Researcher: The target is phosphopantetheine adenylyltransferase from Porphyromonas cangingivalis, an enzyme of coenzyme A biosynthesis.

Its sequence is: MTNNEQTSPKVGIYAGSFDPFTIGHVDIVQRALRLVDTLHIVIGVNPRKASFIPSDERLKTIQELYSDNPHIVVALNEGLTATYAKANGATVLIRGIRNVTDMEYERSMADIHLTHFGLDTILLFSSPELAGISSSVVRELATFGEDYSRYIP

The starting design, an 80-residue minibinder, is: MLEFEYSEGDRFILYLSADDEYVVAFLRTDERGEEALYEFTFDRDGKLLSYQNFGMPDDEFDAVLDEAERFLARHARRLR

Co-folded model of the target and the binder:
Amino acid sequence: MTNNEQTSPKVGIYAGSFDPFTIGHVDIVQRALRLVDTLHIVIGVNPRKASFIPSDERLKTIQELYSDNPHIVVALNEGLTATYAKANGATVLIRGIRNVTDMEYERSMADIHLTHFGLDTILLFSSPELAGISSSVVRELATFGEDYSRYIP
Amino acid sequence: MLEFEYSEGDRFILYLSADDEYVVAFLRTDERGEEALYEFTFDRDGKLLSYQNFGMPDDEFDAVLDEAERFLARHARRLR
């Protein structure tokens, strides 16, 4: 008996702080859209602290970036990823990794997500030319007053 | 990746992510074998950026976060 895997849209979640969203994240989104029918970019909010970029500004910027793409949904979420996934019919988590060293952690998390929450994980390697780009690098450059504009979309 | 048993059924994992951010996972296995977790993401200065909750009770957040922050402060230098 076939259930929804063959005939239903595949909905994936790409969650992160995205503080800020970088061209490295853009690459992952583009590649994830080859694998799922709809991708939710889920912006994690921090209930206790100020961020580098306020969450409403992050939401607005990313929504504008993808405003012409009906296959992308951008949302804020305060940590309840499994609840968000169930409410939106998502069955796949998208995670970016740099190398095989990251795999040990991601393997452990993937097992728990699948076994206990029904969420498969797709791991996508960063493109080699983008591997040095991260939100942390952007925040560091900003701290020193350096131009980081080439790392954000 | 560093892994430490915190108490019976509870573990912490410390990891430096692809986004060059510290990740502290708190994992709990209950008596029935069901697993739940918090995944906390911190900047390199140890400030919380975001978190994900998979099955943990809401009323434990502050206590577990406080322990995750202490764990990070104690062990972060061992990651690079």

What is the site like?

Modeller: The binder's strands lie against a target helix bearing Tyr105, Met109, Ile112, His116 and Phe117, and reach the neighbouring loops. Target Arg48, Arg95, Arg98 and Arg139 put positive charge around the site. All the structures and binding effects here are computed, not measured in a laboratory.

Researcher: Binder Gly55, in a loop, grazes target Phe117. Suppose G55L were introduced. What would happen to binding?

Modeller: It would probably weaken. Leu55 packs against Phe117, but binder Glu34 and Glu35 lose hydrogen bonds to target His116, and binder Asp19 loses its backbone bond to target Ser136. The added bulk may nudge the binder out of position. Gly55 stays.

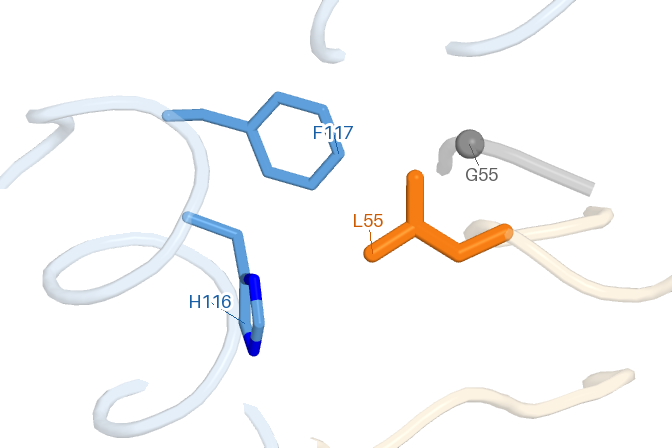
G55L near target His116 and Phe117, with the old side chain gray, the new one orange and target residues blue. These views use one predicted model apiece and draw its polar contacts as dashes; the text counts only contacts that most of the models share.

Researcher: Binder Phe54, on strand 5, rests against target Thr81, Ala82, Leu93, His113 and Phe117. Does F54W leave binding intact?

Modeller: Yes, and it is predicted to improve it. Trp54 keeps those neighbours and also reaches target Leu119, so the larger ring probably fills this mostly hydrophobic pocket better. This becomes the best design so far.

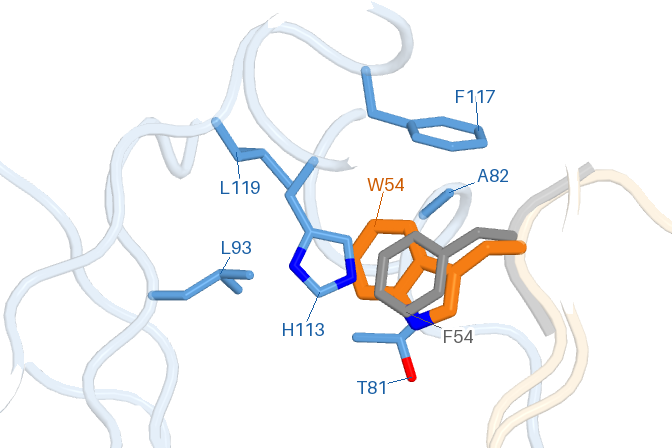
F54W among target Thr81, Ala82, Leu93, His113, Phe117 and Leu119.

Researcher: Binder Val23, on strand 3, contacts target Tyr105, and Glu69, on the binder's helix, forms a salt bridge with target Arg48. Is binding diminished in the V23L+E69F variant?

Modeller: Yes, the prediction has it diminished. Leu23 still meets Tyr105, but Phe69 only brushes Arg48, and binder Asp19 loses its hydrogen bond to target His25. Losing the charge pair is a plausible cause, though the swaps cannot be separated. Neither is kept.

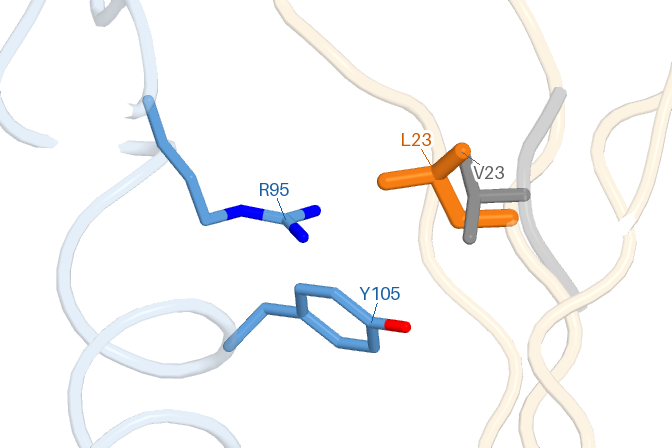
V23L beside target Arg95 and Tyr105.

Researcher: Binder Ser17, on strand 2, has a backbone hydrogen bond with target Arg98, and Gly55 still skims target Phe117. Is S17N+G55L an improvement over the best design so far?

Modeller: No, it is a predicted step backward. Asn17 keeps the backbone bond and Leu55 presses on target Ala82 and Phe117, while binder Glu34 again lets go of target His116. Leucine's earlier result makes it the suspect, but this pair cannot establish that. Both are dropped.

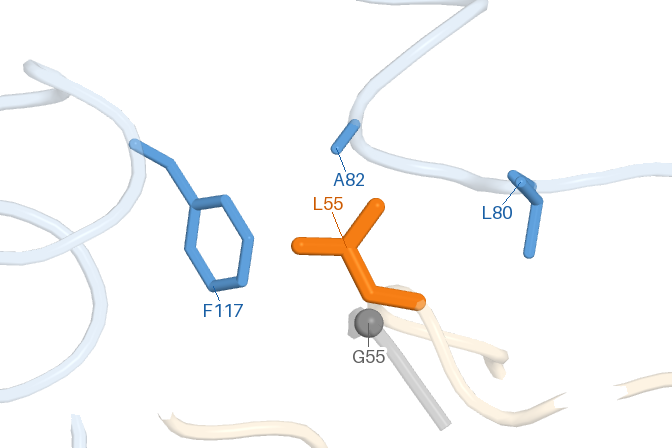
G55L beside target Leu80, Ala82 and Phe117.

Researcher: Val64, on the binder's helix, has no lasting contact with the target. Does V64I weaken the interaction?

Modeller: No, the modelled interaction is essentially unaffected. Ile64 also stays clear of the target, which probably explains why. Val64 remains.

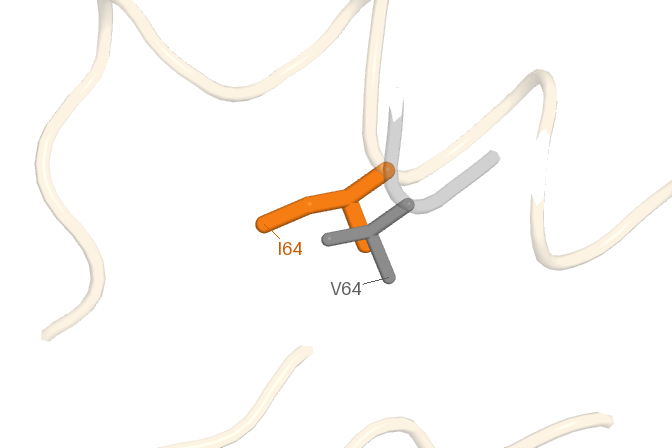
V64I, with no target residue close enough to draw.

Researcher: Suppose S17N came alone, at the binder position bonded to target Arg98. What would happen?

Modeller: Probably little change at all. The bond persists, as it can when the main chain makes it. Binder Asp20 gains a salt bridge to Arg98 while binder Ala18 leaves target Ile97, and these may offset each other. The result points further to Leu55 as the earlier pair's problem. Ser17 stays.

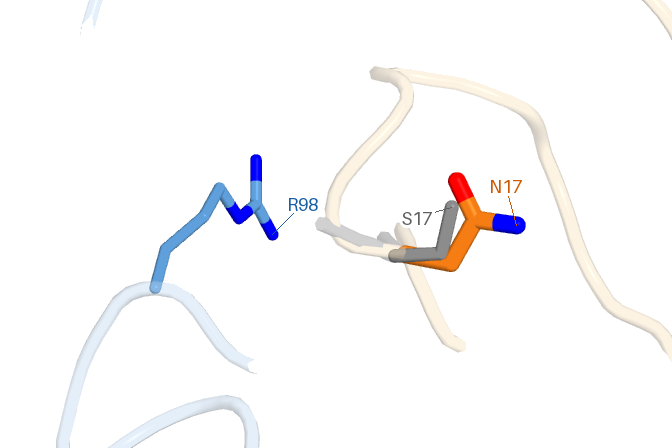
S17N beside target Arg98.

Researcher: Binder Glu34, on strand 4, hydrogen-bonds to target His116. Does E34P leave binding intact?

Modeller: No, it is expected to impair binding. Pro34 lies against target Ile112 and has a backbone bond to His116, but binder Leu37 loses Ile112, and binder Tyr51 shifts from target Glu78 and Gly79 toward Val45. Proline's rigid ring and missing amide hydrogen may distort the strand. It is not kept.

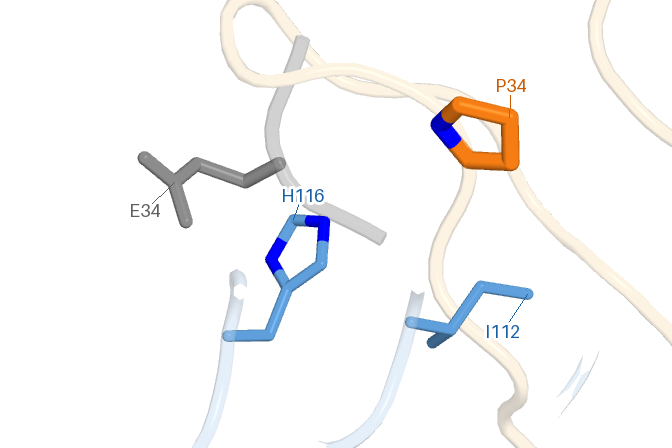
E34P near target Ile112 and His116, with the old binder overlaid on the new pose.

Researcher: Return to binder Gly55, at the edge of target Phe117, now with Trp54 next door. Is binding diminished by G55L alone?

Modeller: Yes, greatly diminished in the prediction. Leu55 contacts target Ala82 and Phe117, yet binder Glu34, Leu37 and Tyr51 lose their holds on target His116, Ile112 and Glu78, respectively. A local gain seems to come at the cost of fit across the sheet. Glycine stays.

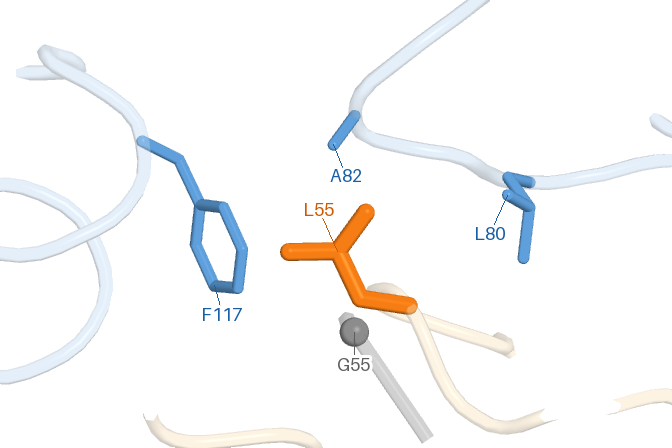
G55L against target Leu80, Ala82 and Phe117.

Researcher: Phe61, on the binder's helix, sits against target Pro47. Is F61N an improvement over the best design so far?

Modeller: No, the model makes it a step backward. Asn61 has no steady target contact, and binder Tyr51 loses its bond to target Glu78. Aromatic rings stack well on proline, and a small polar amide probably cannot replace that surface. Phe61 is retained.

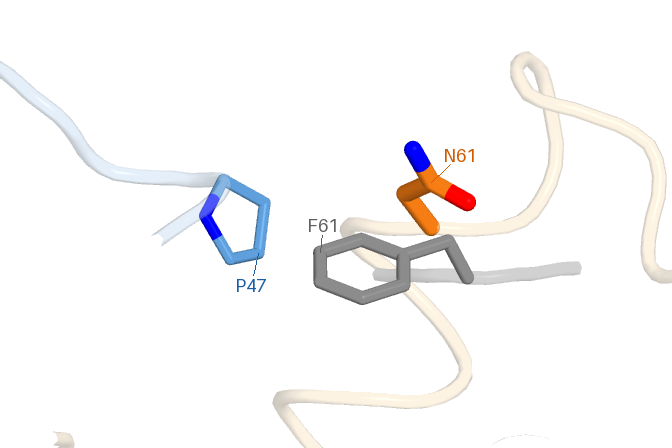
F61N near target Pro47.

Researcher: Binder Leu27, on strand 3, contacts target Ile112, and binder Lys47, in a loop, just brushes target Ala50. Does L27I+K47E weaken the interaction?

Modeller: No, the interaction is predicted to tighten. Ile27 keeps the Ile112 contact, Glu47 forms a salt bridge with target Lys49, and binder Asp62 gains one with target Arg48. An acid plausibly suits this basic loop better than lysine, though neither swap is tested alone. Both join Trp54 in the best design so far.

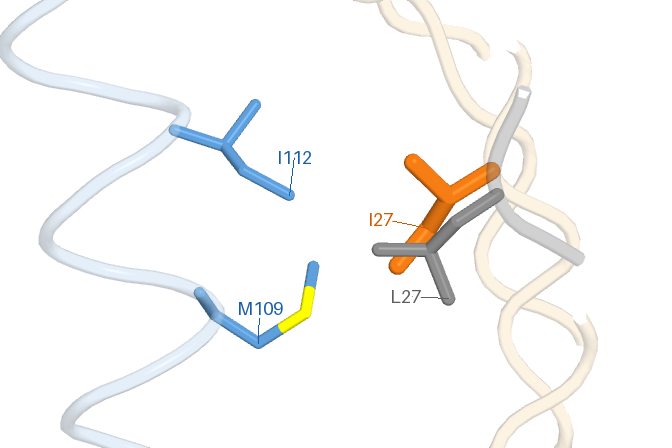
L27I beside target Met109 and Ile112.

Researcher: In that design, binder Ser17 still has its backbone bond with target Arg98. Suppose S17N were introduced here. What would happen?

Modeller: Again, probably little change. Asn17 holds the same bond, and binder Asp19 gains bonds to the backbone of target Ser135 and Ser136, while binder Ala18 loses target Ile97. Either small polar residue appears to serve, and serine stays.

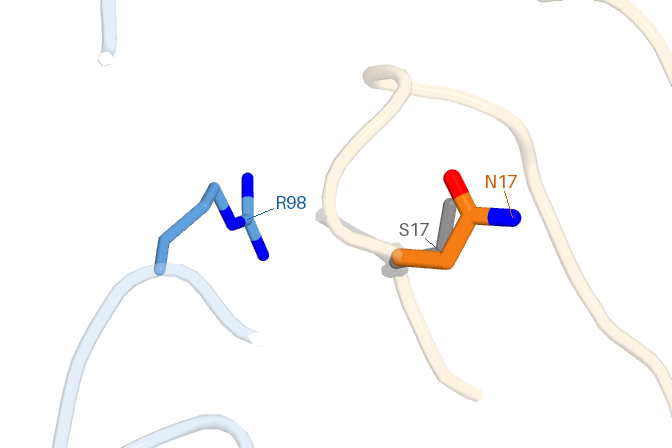
S17N next to target Arg98.

Researcher: Binder Asp10, on strand 2, makes no steady target contact. Does D10E leave binding intact?

Modeller: Yes, predicted binding is essentially untouched. Glu10 keeps the charge and is likewise out of contact, so there is presumably little to gain or lose. Asp10 remains.

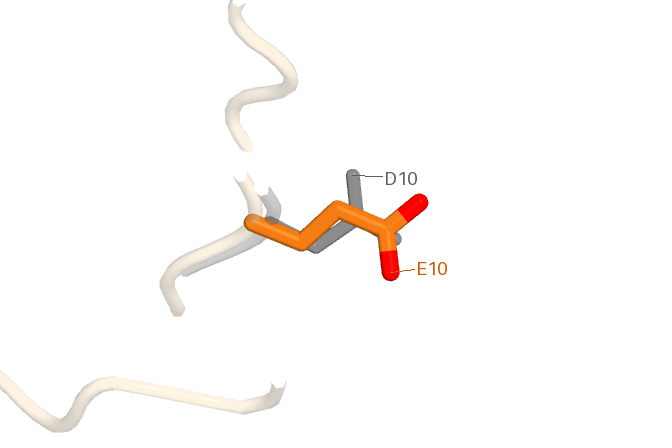
D10E, with no target residue near enough to show.

Researcher: Binder Ala18, in a loop, nestles against target Ile97 and Arg98. Binder Tyr51, on strand 5, lies on target Pro47 and Gly79 and bonds to the backbone of Glu78. Is binding diminished in A18R+Y51N?

Modeller: Yes, computed binding is diminished. Arg18 adds hydrogen bonds to target Ser126 and the backbone of Leu130 and Ile133, but Asn51 merely grazes target Val45 and Gly79. Losing the ring may outweigh the new bonds, or arginine may sit poorly beside Arg98; the pair leaves that open. Neither is carried forward.

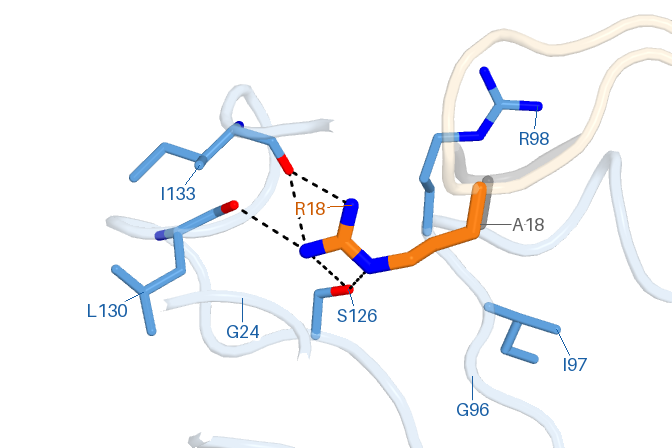
A18R among target Gly96, Ile97, Arg98, Ser126, Leu130 and Ile133.

Researcher: Back to binder Glu34 and its hydrogen bond with target His116. Is E34L an improvement over the best design so far?

Modeller: No, it is predicted to be on par. Leu34 hardly reaches His116, so that bond looks dispensable. Proline's penalty therefore more likely came from the backbone, and the bond's loss alone is unlikely to explain the Leu55 results. Glu34 stays.

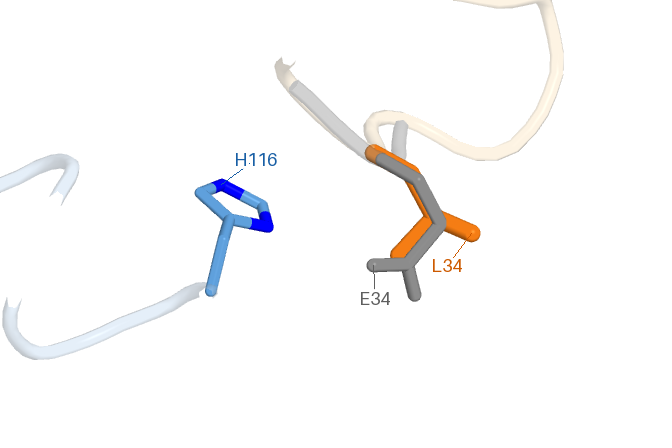
E34L near target His116.

Researcher: Binder Asp19, in a loop, hydrogen-bonds to target His25 and, through the backbone, to Ser136. Binder Leu37, on strand 4, contacts target Met109 and Ile112. Does D19S+L37S weaken the interaction?

Modeller: Yes, it weakens the modelled interaction. Ser19 rests on target Arg98 without the old bonds, Ser37 scarcely meets Met109, and binder Leu16 and Ser17 lose their backbone bonds to Arg98. A polar anchor and a hydrophobic contact go together, so either could be responsible. Both swaps are discarded.

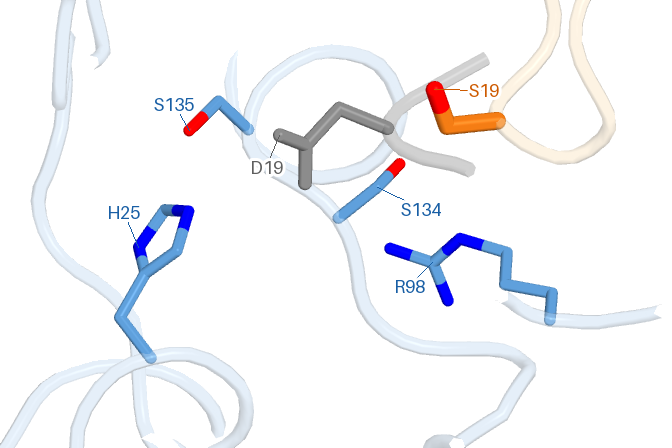
D19S among target His25, Arg98, Ser134 and Ser135.

Researcher: Binder Gly55 now lightly touches target Ala82 and Phe117. Suppose G55W were introduced. What would happen to binding?

Modeller: It would probably weaken a great deal. Trp55 packs against target Leu80 and Phe117, but binder Leu37 loses target Ile112 and binder Tyr51 loses its bond to target Glu78, echoing leucine on this Trp54 background. The loop may need glycine's small size or its backbone freedom. Gly55 is kept.

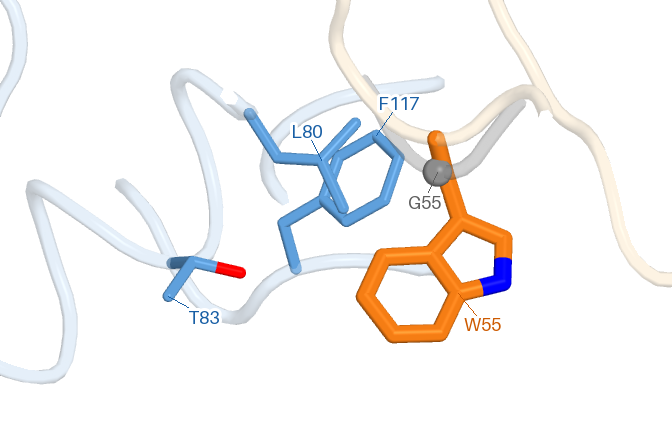
G55W beside target Leu80, Thr83 and Phe117.

Researcher: Binder Asp20, on strand 3, touches target Ser136 and has a backbone bond with it. Does D20E leave binding intact?

Modeller: Yes, it is essentially untouched in the prediction. Glu20 keeps the bond, contacts target Ser134 and forms a salt bridge with target Arg98. The contacts do not explain why that brings no gain. Asp20 stays.

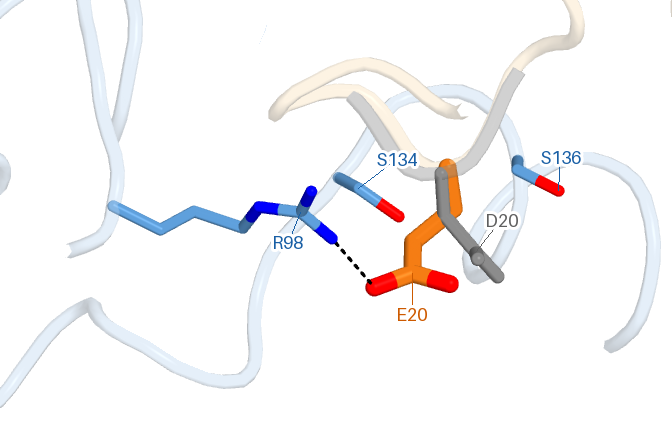
D20E near target Arg98, Ser134 and Ser136.

Researcher: Binder Tyr15, on strand 2, hydrogen-bonds to target Asp102 and leans on both it and Tyr105. Is binding diminished in the Y15G variant?

Modeller: No; it is predicted to be enhanced. Gly15 only skims Tyr105, and binder Leu16 loses its backbone bond to target Arg98. However, binder Ala18, Asp19 and Asp20 gain contacts with target Gly96, Ser135 and Arg98, respectively. Removing the ring may let this hairpin settle better, although similar gains elsewhere brought no benefit, so the explanation is tentative. The swap is kept.

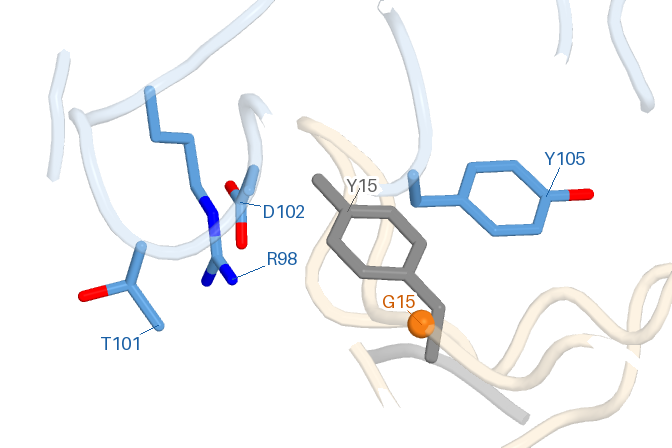
Y15G near target Arg98, Thr101, Asp102 and Tyr105.

Researcher: Which design is best overall?

Modeller: The one carrying Y15G+L27I+K47E+F54W. It is predicted to bind far better than the start, with a confidently modelled interface.

Its sequence is: MLEFEYSEGDRFILGLSADDEYVVAFIRTDERGEEALYEFTFDRDGELLSYQNWGMPDDEFDAVLDEAERFLARHARRLR

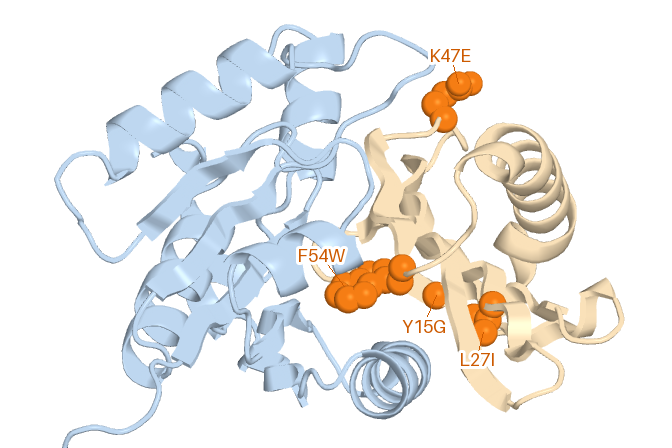
The final complex, with the target pale blue, the binder pale orange and the side chains that differ from the start as orange spheres.

Researcher: What does this target want from a binder?

Modeller: The predictions favor a large aromatic at binder position 54, with tryptophan filling the pocket by target Leu93, Phe117 and Leu119, and glycine beside it at 55. They also favor phenylalanine at binder 61 against target Pro47, and glycine over tyrosine at binder 15.

Other preferences rest on paired swaps or modelled contacts, so they are less certain. Binder Ile13, Val23, Ala25, Ile27 and Leu37 give a hydrophobic face to target Tyr105, Met109 and Ile112, while binder Tyr51 covers target Pro47 and Gly79. Binder Asp19 bonds to target His25. Acids meet the basic rim: binder Glu47 pairs with target Lys49, binder Asp62, Asp66 and Glu69 with target Arg48, and binder Asp20, Glu21 and Glu39 with target Arg98, Arg139 and Arg95, respectively.

The tested conservative swaps at binder 10, 17, 20 and 64 make little predicted difference. The predictions argue against bulk at 55, proline at 34, and small polar replacements for the hydrophobic contacts. A new contact should be judged by how the rest of the interface responds to it.